Designing a minibinder against benzylsuccinate synthase activating enzyme

Our target is this enzyme, or possibly one domain of it, from the Terrabacteria group: MDGMIFDIQRFSLDDGPGIRTTVFLKGCGMRCAWCHNPEGLTADPEIMFYPQKCVGCGKCFQLCPNGCHRMEDSSRVFDRTRCVRCGACAAQCWAGALVMTGRCVSAQEVVEEIAKDALFYENSGGGATFSGGEPLRQPDFLLEMLAGCKERGFTCAIETAGQVPWKAFEKVLPLTDLFLYDLKIVDGALHRKMTGAGNERILNNLRRLAGRAKQLIVRTPEIPGVNDTPEEKRRLVETLGSLGRKVEHVYLPYHALGNGKYDSLGMEKPEF

We start from this 76-residue binder: MSKEELKEKLMVLLFSAAYQKKLAKKAKTQKQRDKYLYIAEVAMKIYNKLPRTEEVLELIDEIFKENEEIFKILNQ

The predicted pose of the binder on its target:
Amino acid sequence: MDGMIFDIQRFSLDDGPGIRTTVFLKGCGMRCAWCHNPEGLTADPEIMFYPQKCVGCGKCFQLCPNGCHRMEDSSRVFDRTRCVRCGACAAQCWAGALVMTGRCVSAQEVVEEIAKDALFYENSGGGATFSGGEPLRQPDFLLEMLAGCKERGFTCAIETAGQVPWKAFEKVLPLTDLFLYDLKIVDGALHRKMTGAGNERILNNLRRLAGRAKQLIVRTPEIPGVNDTPEEKRRLVETLGSLGRKVEHVYLPYHALGNGKYDSLGMEKPEF
Amino acid sequence: MSKEELKEKLMVLLFSAAYQKKLAKKAKTQKQRDKYLYIAEVAMKIYNKLPRTEEVLELIDEIFKENEEIFKILNQ
């Protein structure tokens, strides 16, 4: 079965125990103001454009069937409104100024790529981590990759924000060794303001998962002025205490958003 | 495992060990240094477990000869 990914990161130390390969699945149901992977927000492939890497070779002007690449008033222009996302320009851009983000791949291809580093997993307690936007938005694709990894003896971790139907969790639970569950904001009104969605489903799924997961780690990105207040920290402690078992919790360091990825996708950088 | 596959695995082990050690020398925090050194340590652990057959020794020599300039840079 095929699915959509936007990156595979080798030698990850921050996405679960040991040395891991992290697969980033495309598509997300939330629009967090602090998102560092905006290329994961949409389900479809996109062309990222980094004009500062352009060497001016002119190949993209000739390759594009819709004239998306032009010079206007001495400025280099990428007209996304004409783009059919065929990827012809990105495939020939050796300088990396044009990059196709998002590729359709089979679960088998991904598992074979993960398997290349099996010796590192065996010697570090590592394995595969599935992240991205929201990996549980592709639950059948994810399930097949989990099965392939488990067949080879790799541990499997899923990073999720939990904004999906519970059925998606039920599907993957038997094959998942670790859930890295992002609990960003406990206050429902603040969560809606900062992510575009309420958090009732996220909190309900967390409570259910706490009773079912083999291992569960709750993670909270520290977002200055948003969730670092005494009130949010208190709400977080109360929520974690309500889960019916002791659950490990970690804070993740926050880094301010750079302009690169949002600009490269033709997106307005969020303010908060 | 094929000779080509074995050579690729040896290259990954040797390059990752050298590269991660170089990153550790340049790291600004102890946390970053520890992460890089850990990856290098695991790579060396795997490398040290490999049987030293004539094929493995031949491939190691081949890798160092073919990539001499890169390894000089990494070991600075």
């Amino acid at each position: 079965m095929d699915g959509m990914i936007f990156d595979i990161q080798r030698f990850s130390l921050d996405d679960g125990p040991g040395i891991r390969t992290t697969v980033f699945l495309k598509g997300c149901g939330m629009r967090c103001a602090w998102c560092h992977n905006p290329e994961g927000l949409t389900a479809d492939p996109e062309i990222m454009f980094y004009p500062q890497k352009c060497v001016g070779c002119g190949k993209c002007f000739q390759l594009c069937p819709n004239g998306c690449h032009r010079m206007e008033d001495s400025s280099r222009v990428f007209d996304r409104t004409r783009c059919v996302r065929c990827g012809a320009c990105a495939a020939q851009c050796w300088a990396g100024a044009l990059v196709m983000t998002g590729r359709c791949v089979s679960a088998q291809e991904v598992v074979e790529e993960i398997a290349k580093d099996a010796l590192f997993y065996e010697n570090s307690g590592g394995g595969a981590t599935f992240s991205g936007g929201e990996p549980l938005r592709q639950p059948d694709f994810l399930l097949e990759m989990l099965a392939g990894c488990k067949e080879r003896g790799f541990t499997c971790a899923i990073e999720t924000a939990g904004q999906v139907p519970w059925k998606a969790f039920e599907k993957v639970l038997p094959l998942t060794d670790l859930f890295l569950y992002d609990l960003k904001i406990v206050d429902g009104a603040l969560h809606r303001k900062m992510t575009g969605a309420g958090n009732e489903r996220i909190l309900n799924n967390l409570r259910r998962l706490a009773g079912r997961a083999k291992q569960l780690i709750v993670r909270t990105p520290e977002i200055p002025g948003v969730n670092d207040t005494p009130e949010e920290k208190r709400r977080l402690v109360e929520t974690l205490g309500s889960l019916g078992r002791k659950v490990e919790h970690v804070y993740l360091p926050y880094h301010a958003l750079g302009n690169g990825k949002y600009d490269s996708l033709g997106m307005e950088k969020p303010e908060f | 495992m094929s000779k080509e596959e074995l050579k690729e695995k040896l290259m990954v082990l040797l390059f990752s060990a050298a590269y991660q050690k170089k990153l550790a020398k340049k790291a600004k925090t102890q946390k970053q240094r520890d992460k890089y050194l850990y990856i290098a340590e695991v790579a060396m652990k795997i490398y040290n477990k490999l049987p030293r057959t004539e094929e493995v020794l031949e491939l190691i020599d081949e890798i160092f000869k073919e990539n001499e300039e890169i390894f000089k840079i990494l070991n600075q």

The site on the target combines helical residues K116, D117, L119, F120, N123 and S124 with loop residues R10, F11, L13, D14 and I19. Every structure and outcome you will meet is computed, and none is measured in a lab. Each mutant is compared with the parent sequence, our best design so far.

1. We begin with K35A and I39A, in binder helix 2. K35 packs against target L13 and forms a salt bridge with D14, while I39 touches target F11, L13 and I19. The thing to know about this pair is that it greatly weakens the predicted interaction. No reliable pose emerges, probably because alanines offer neither the charge nor the bulk that these loops meet in the parent. We drop both.

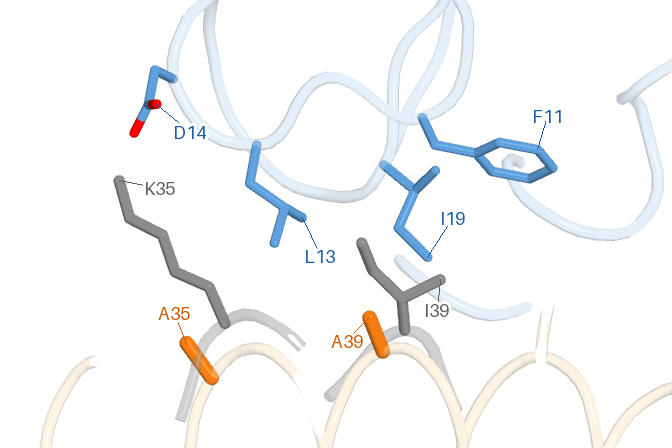
K35A and I39A overlaid on the parent's pose near target F11, L13, D14 and I19, with old side chains gray, new ones orange and target residues blue. Each close-up shows one of several predicted models, with close polar atoms joined by dashes; the text counts only contacts that most of the models share.

2. Next, K35Q removes that same charge, and I46V shortens a helix 2 residue touching target L119, F120 and N123. Compared with the parent, these changes produce about equivalent predicted binding. Q35 keeps target L13 and hydrogen bonds to D14, suggesting that a neutral partner can serve there. V46 loses target F120, and binder Y38 loses S124. The parent stays.

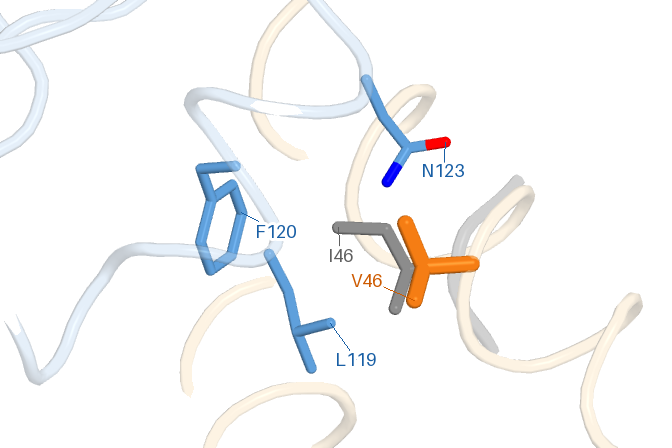
I46V beside target L119, F120 and N123.

3. Now I39A, at the target's loops, comes with V42E, whose valine contacts target I19, F120 and N123. Against the target, this mutant is predicted to perform far worse, and we discard it. Its placement is uncertain. Burying a carboxylate among hydrophobic residues is likely costly, though shrinking I39 may also contribute.

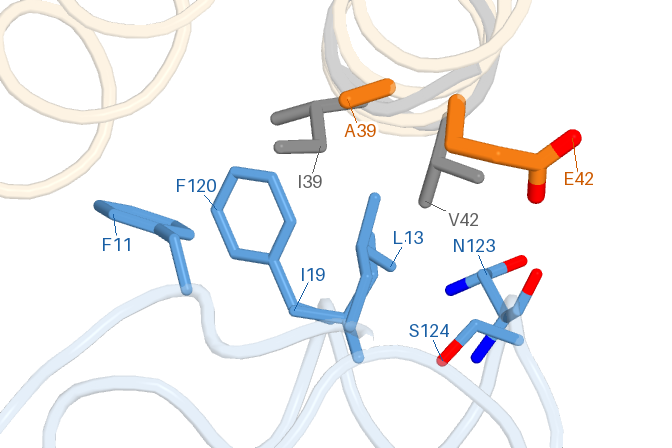
V42E and I39A overlaid on the parent's pose near target F11, L13, I19 and F120.

4. I39L, V42M and I46L exchange three hydrophobic residues that together span the target from F11 to N123. What the model tells us is that they weaken the interaction sharply, leaving no dependable pose. All three replacements are still nonpolar, so shape probably matters, although we cannot single out one position. None is kept.

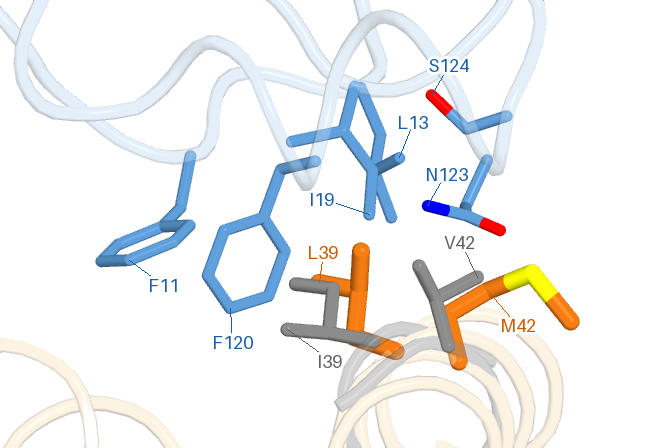
V42M and I39L overlaid on the parent's pose near target F11, L13, I19 and F120.

5. Q20Y alters a helix 1 glutamine with no consistent target contact. This change produces much tighter predicted binding. The tyrosine rests against target F11, plausibly extending the interface with a ring-to-ring contact. Since it is the only change, it earns the credit, and this becomes the parent sequence.

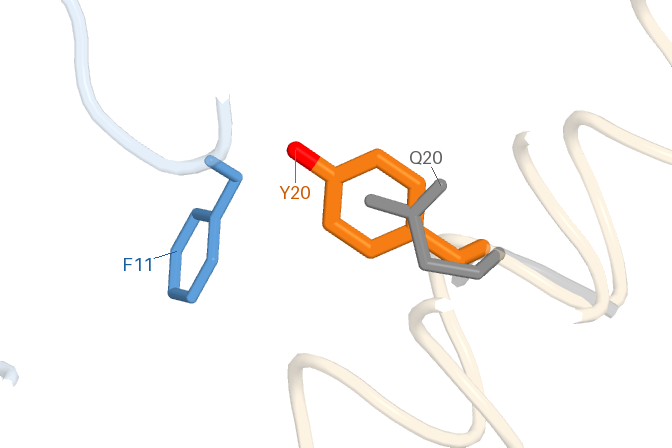
Q20Y beside target F11.

6. K9L replaces a helix 1 lysine that grazes target L119, and L57K replaces a helix 3 leucine with no lasting target contact. The mutant is expected to perform far worse, and it cannot be placed with confidence. The contacts don't explain this; perhaps a charge at 57 disturbs the binder's own fold. We keep the parent.

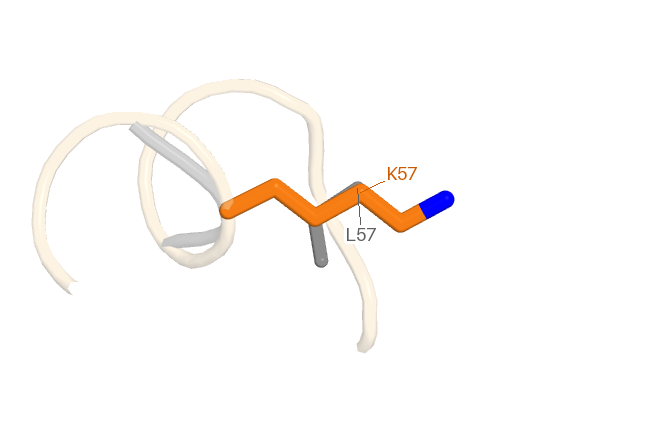
L57K overlaid on the parent's pose, with no target residue close enough to draw.

7. V12H changes a helix 1 valine lying against target F120, and L50F changes a loop residue without steady target contact. The point about this pair is that it strengthens the predicted interaction. H12 hydrogen bonds to target R10 and D117 and touches F11, while F50 gains no contact. Histidine's polar ring seems to suit this charged edge, though its effect is not isolated. Both carry forward.

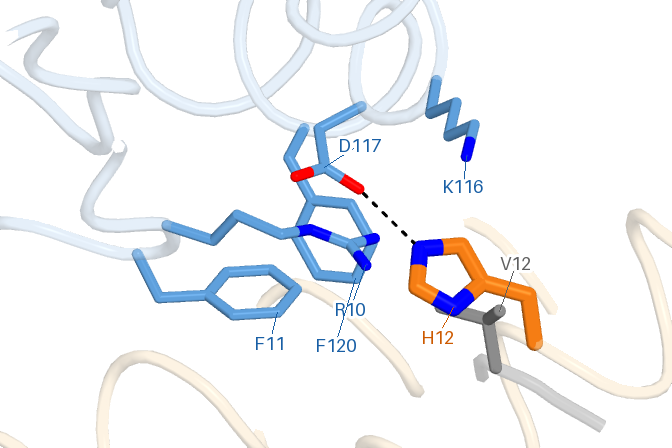
V12H among target R10, F11, K116, D117 and F120.

8. S16A removes a hydroxyl from a helix 1 residue that brushes target F11 and F120. Relative to the parent, it gives much the same computed binding. The alanine only skims F120, so the hydroxyl apparently contributes little. The parent keeps its serine.

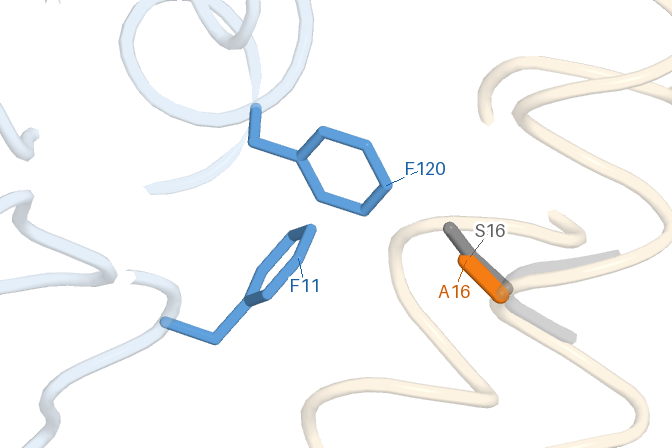
S16A near target F11 and F120.

9. S16A returns with L13P and F71Y. Binder L13, in helix 1, leans on target F120, while binder F71, in helix 4, has no regular target contact. This mutant is predicted to perform better. P13 largely withdraws from target F120 as A16 settles against it, and Y71 makes no contact. Binder H12 also adds packing with target D117, and binder V42 with S124. Since S16A alone made little difference, the gain presumably needs another change, perhaps proline reseating the helix. We adopt all three.

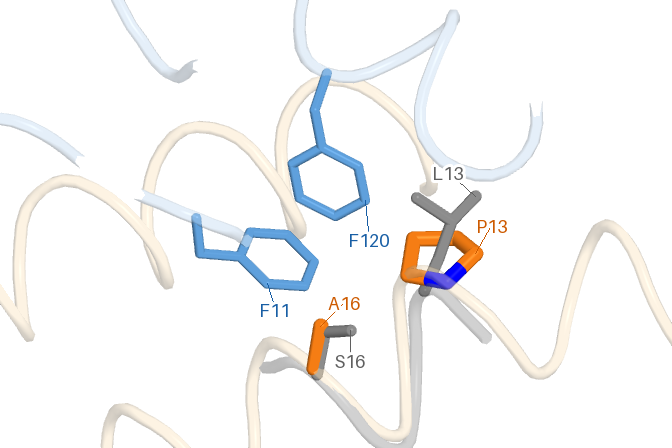
S16A and L13P near target F11 and F120.

10. H12V replaces the histidine now touching target F120 and hydrogen bonding to D117. With it comes V42M, at a valine contacting target I19, F120, N123 and S124. What matters here is that the modelled interaction weakens greatly. V12 makes only glancing contacts. M42 keeps the same neighbors, but binder I39 loses target I19, even as binder A16 gains F11. The lost hydrogen bond, crowding by methionine, or both could be responsible. We keep neither.

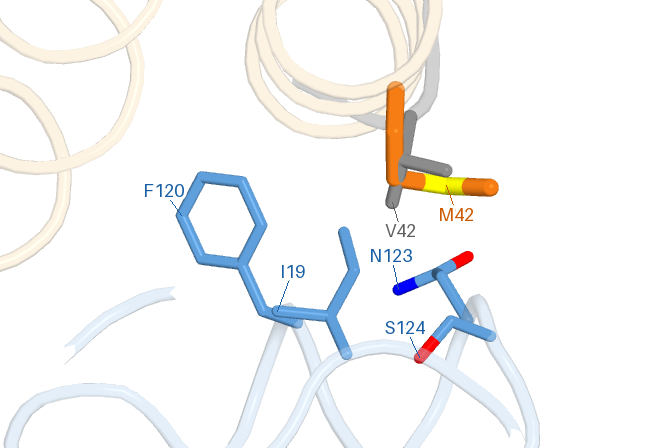
V42M among target I19, F120, N123 and S124.

11. Y38M and A43M both sit in helix 2, where Y38 covers target L13 and I19, and A43 meets target F120. Together they produce far looser predicted binding, with no trustworthy pose. Methionine may be a poor substitute for the flat ring at 38, or too large at 43. The parent stands.

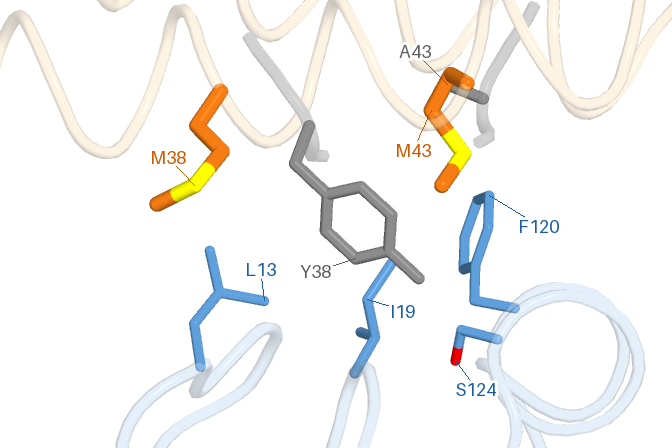
Y38M and A43M near target L13, I19, F120 and S124.

12. K35Y replaces the lysine that touches target L13 and pairs with D14, while K49R replaces a helix 2 lysine hydrogen bonded to target N123. In the model, this mutant performs worse and is set aside. R49 preserves its hydrogen bond, but Y35 keeps only target L13. Recalling that glutamine retained D14 and was tolerated, we can suspect the missing polar contact.

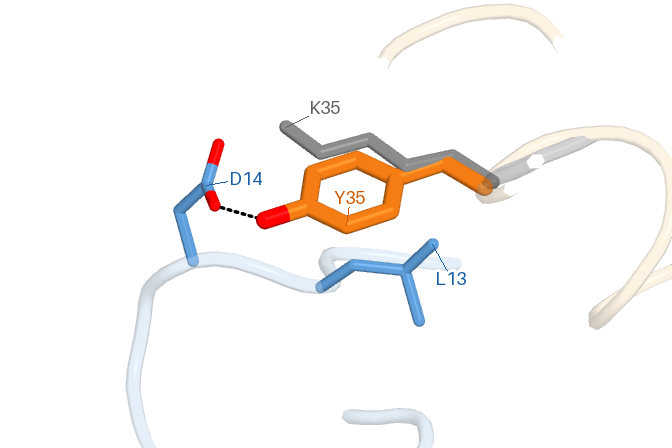
K35Y beside target L13 and D14.

13. Y19N in binder helix 1 and E68P in helix 4 alter residues with no steady target contact. The thing to know is that they strengthen the predicted interaction. Neither new residue engages the target, so the contacts offer no explanation, and the effect may be indirect. Both join the parent sequence.

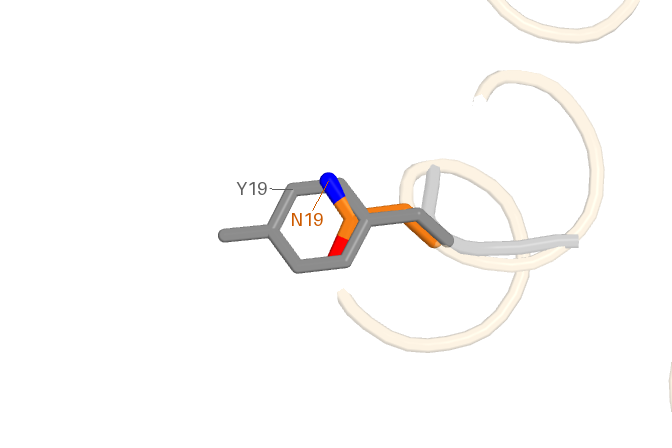
Y19N, with no target residue close enough to draw.

14. E4K, P13L and Y20K all lie in helix 1. E4 has no regular target contact, P13 grazes target F120, and Y20 rests on target F11. Compared with the parent, they produce much looser predicted binding. K4 makes no contact, and binder L13 regains target F120 while binder A16 loses it. K20 still touches target F11, but without a ring. Losing the tyrosine is a plausible cause, though undoing the proline may matter too. We drop all three.

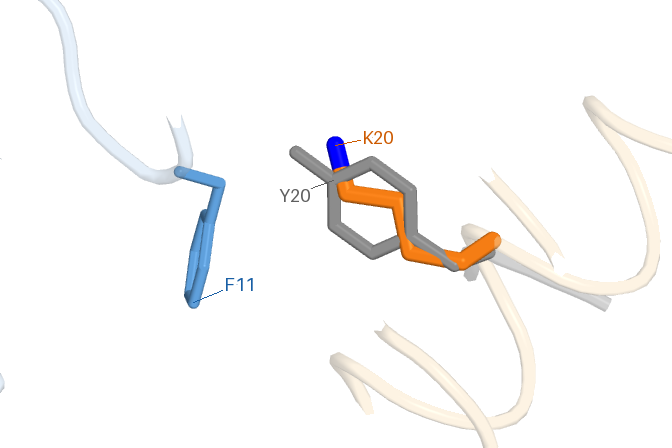
Y20K beside target F11.

Our best design overall is mutant 13, carrying V12H, L13P, S16A, Y19N, Q20Y, L50F, E68P and F71Y. It has a confidently modelled interface and far better predicted binding than the start: MSKEELKEKLMHPLFAAANYKKLAKKAKTQKQRDKYLYIAEVAMKIYNKFPRTEEVLELIDEIFKENPEIYKILNQ

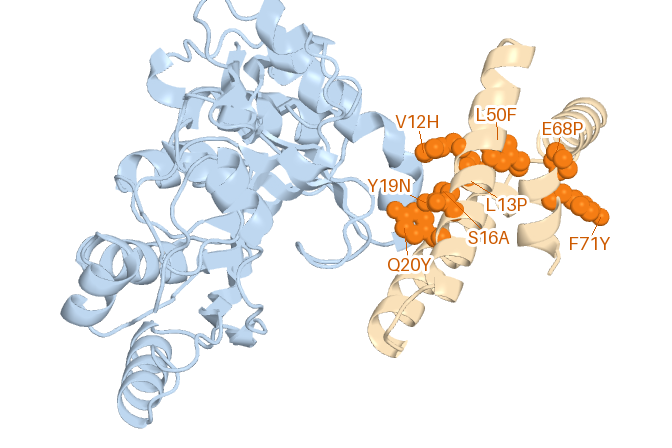
The final complex, with the target pale blue, the binder pale orange and side chains that differ from the start as orange spheres.

So what does this target want? The predictions favor a closely fitted hydrophobic face on binder helix 2: Y38 and I39 against the target's loops, V42 between target I19 and F120, a small A43, and a branched residue at 46 near target L119. Around it, they favor polar partners, with lysine or glutamine at binder 35 for target D14, and K49 for target N123. On helix 1, the clearest gain is tyrosine at 20 against target F11. H12 facing target D117 and the P13 and A16 pair beside target F120 are also favored, though only as parts of combined changes.

With that same caution about combinations, the predictions argue against shrinking binder 39, putting charge or extra length at 42, enlarging 43, giving up the rings at 20 and 38, or leaving target D14 without a partner. Even swaps among hydrophobic residues look risky on this face.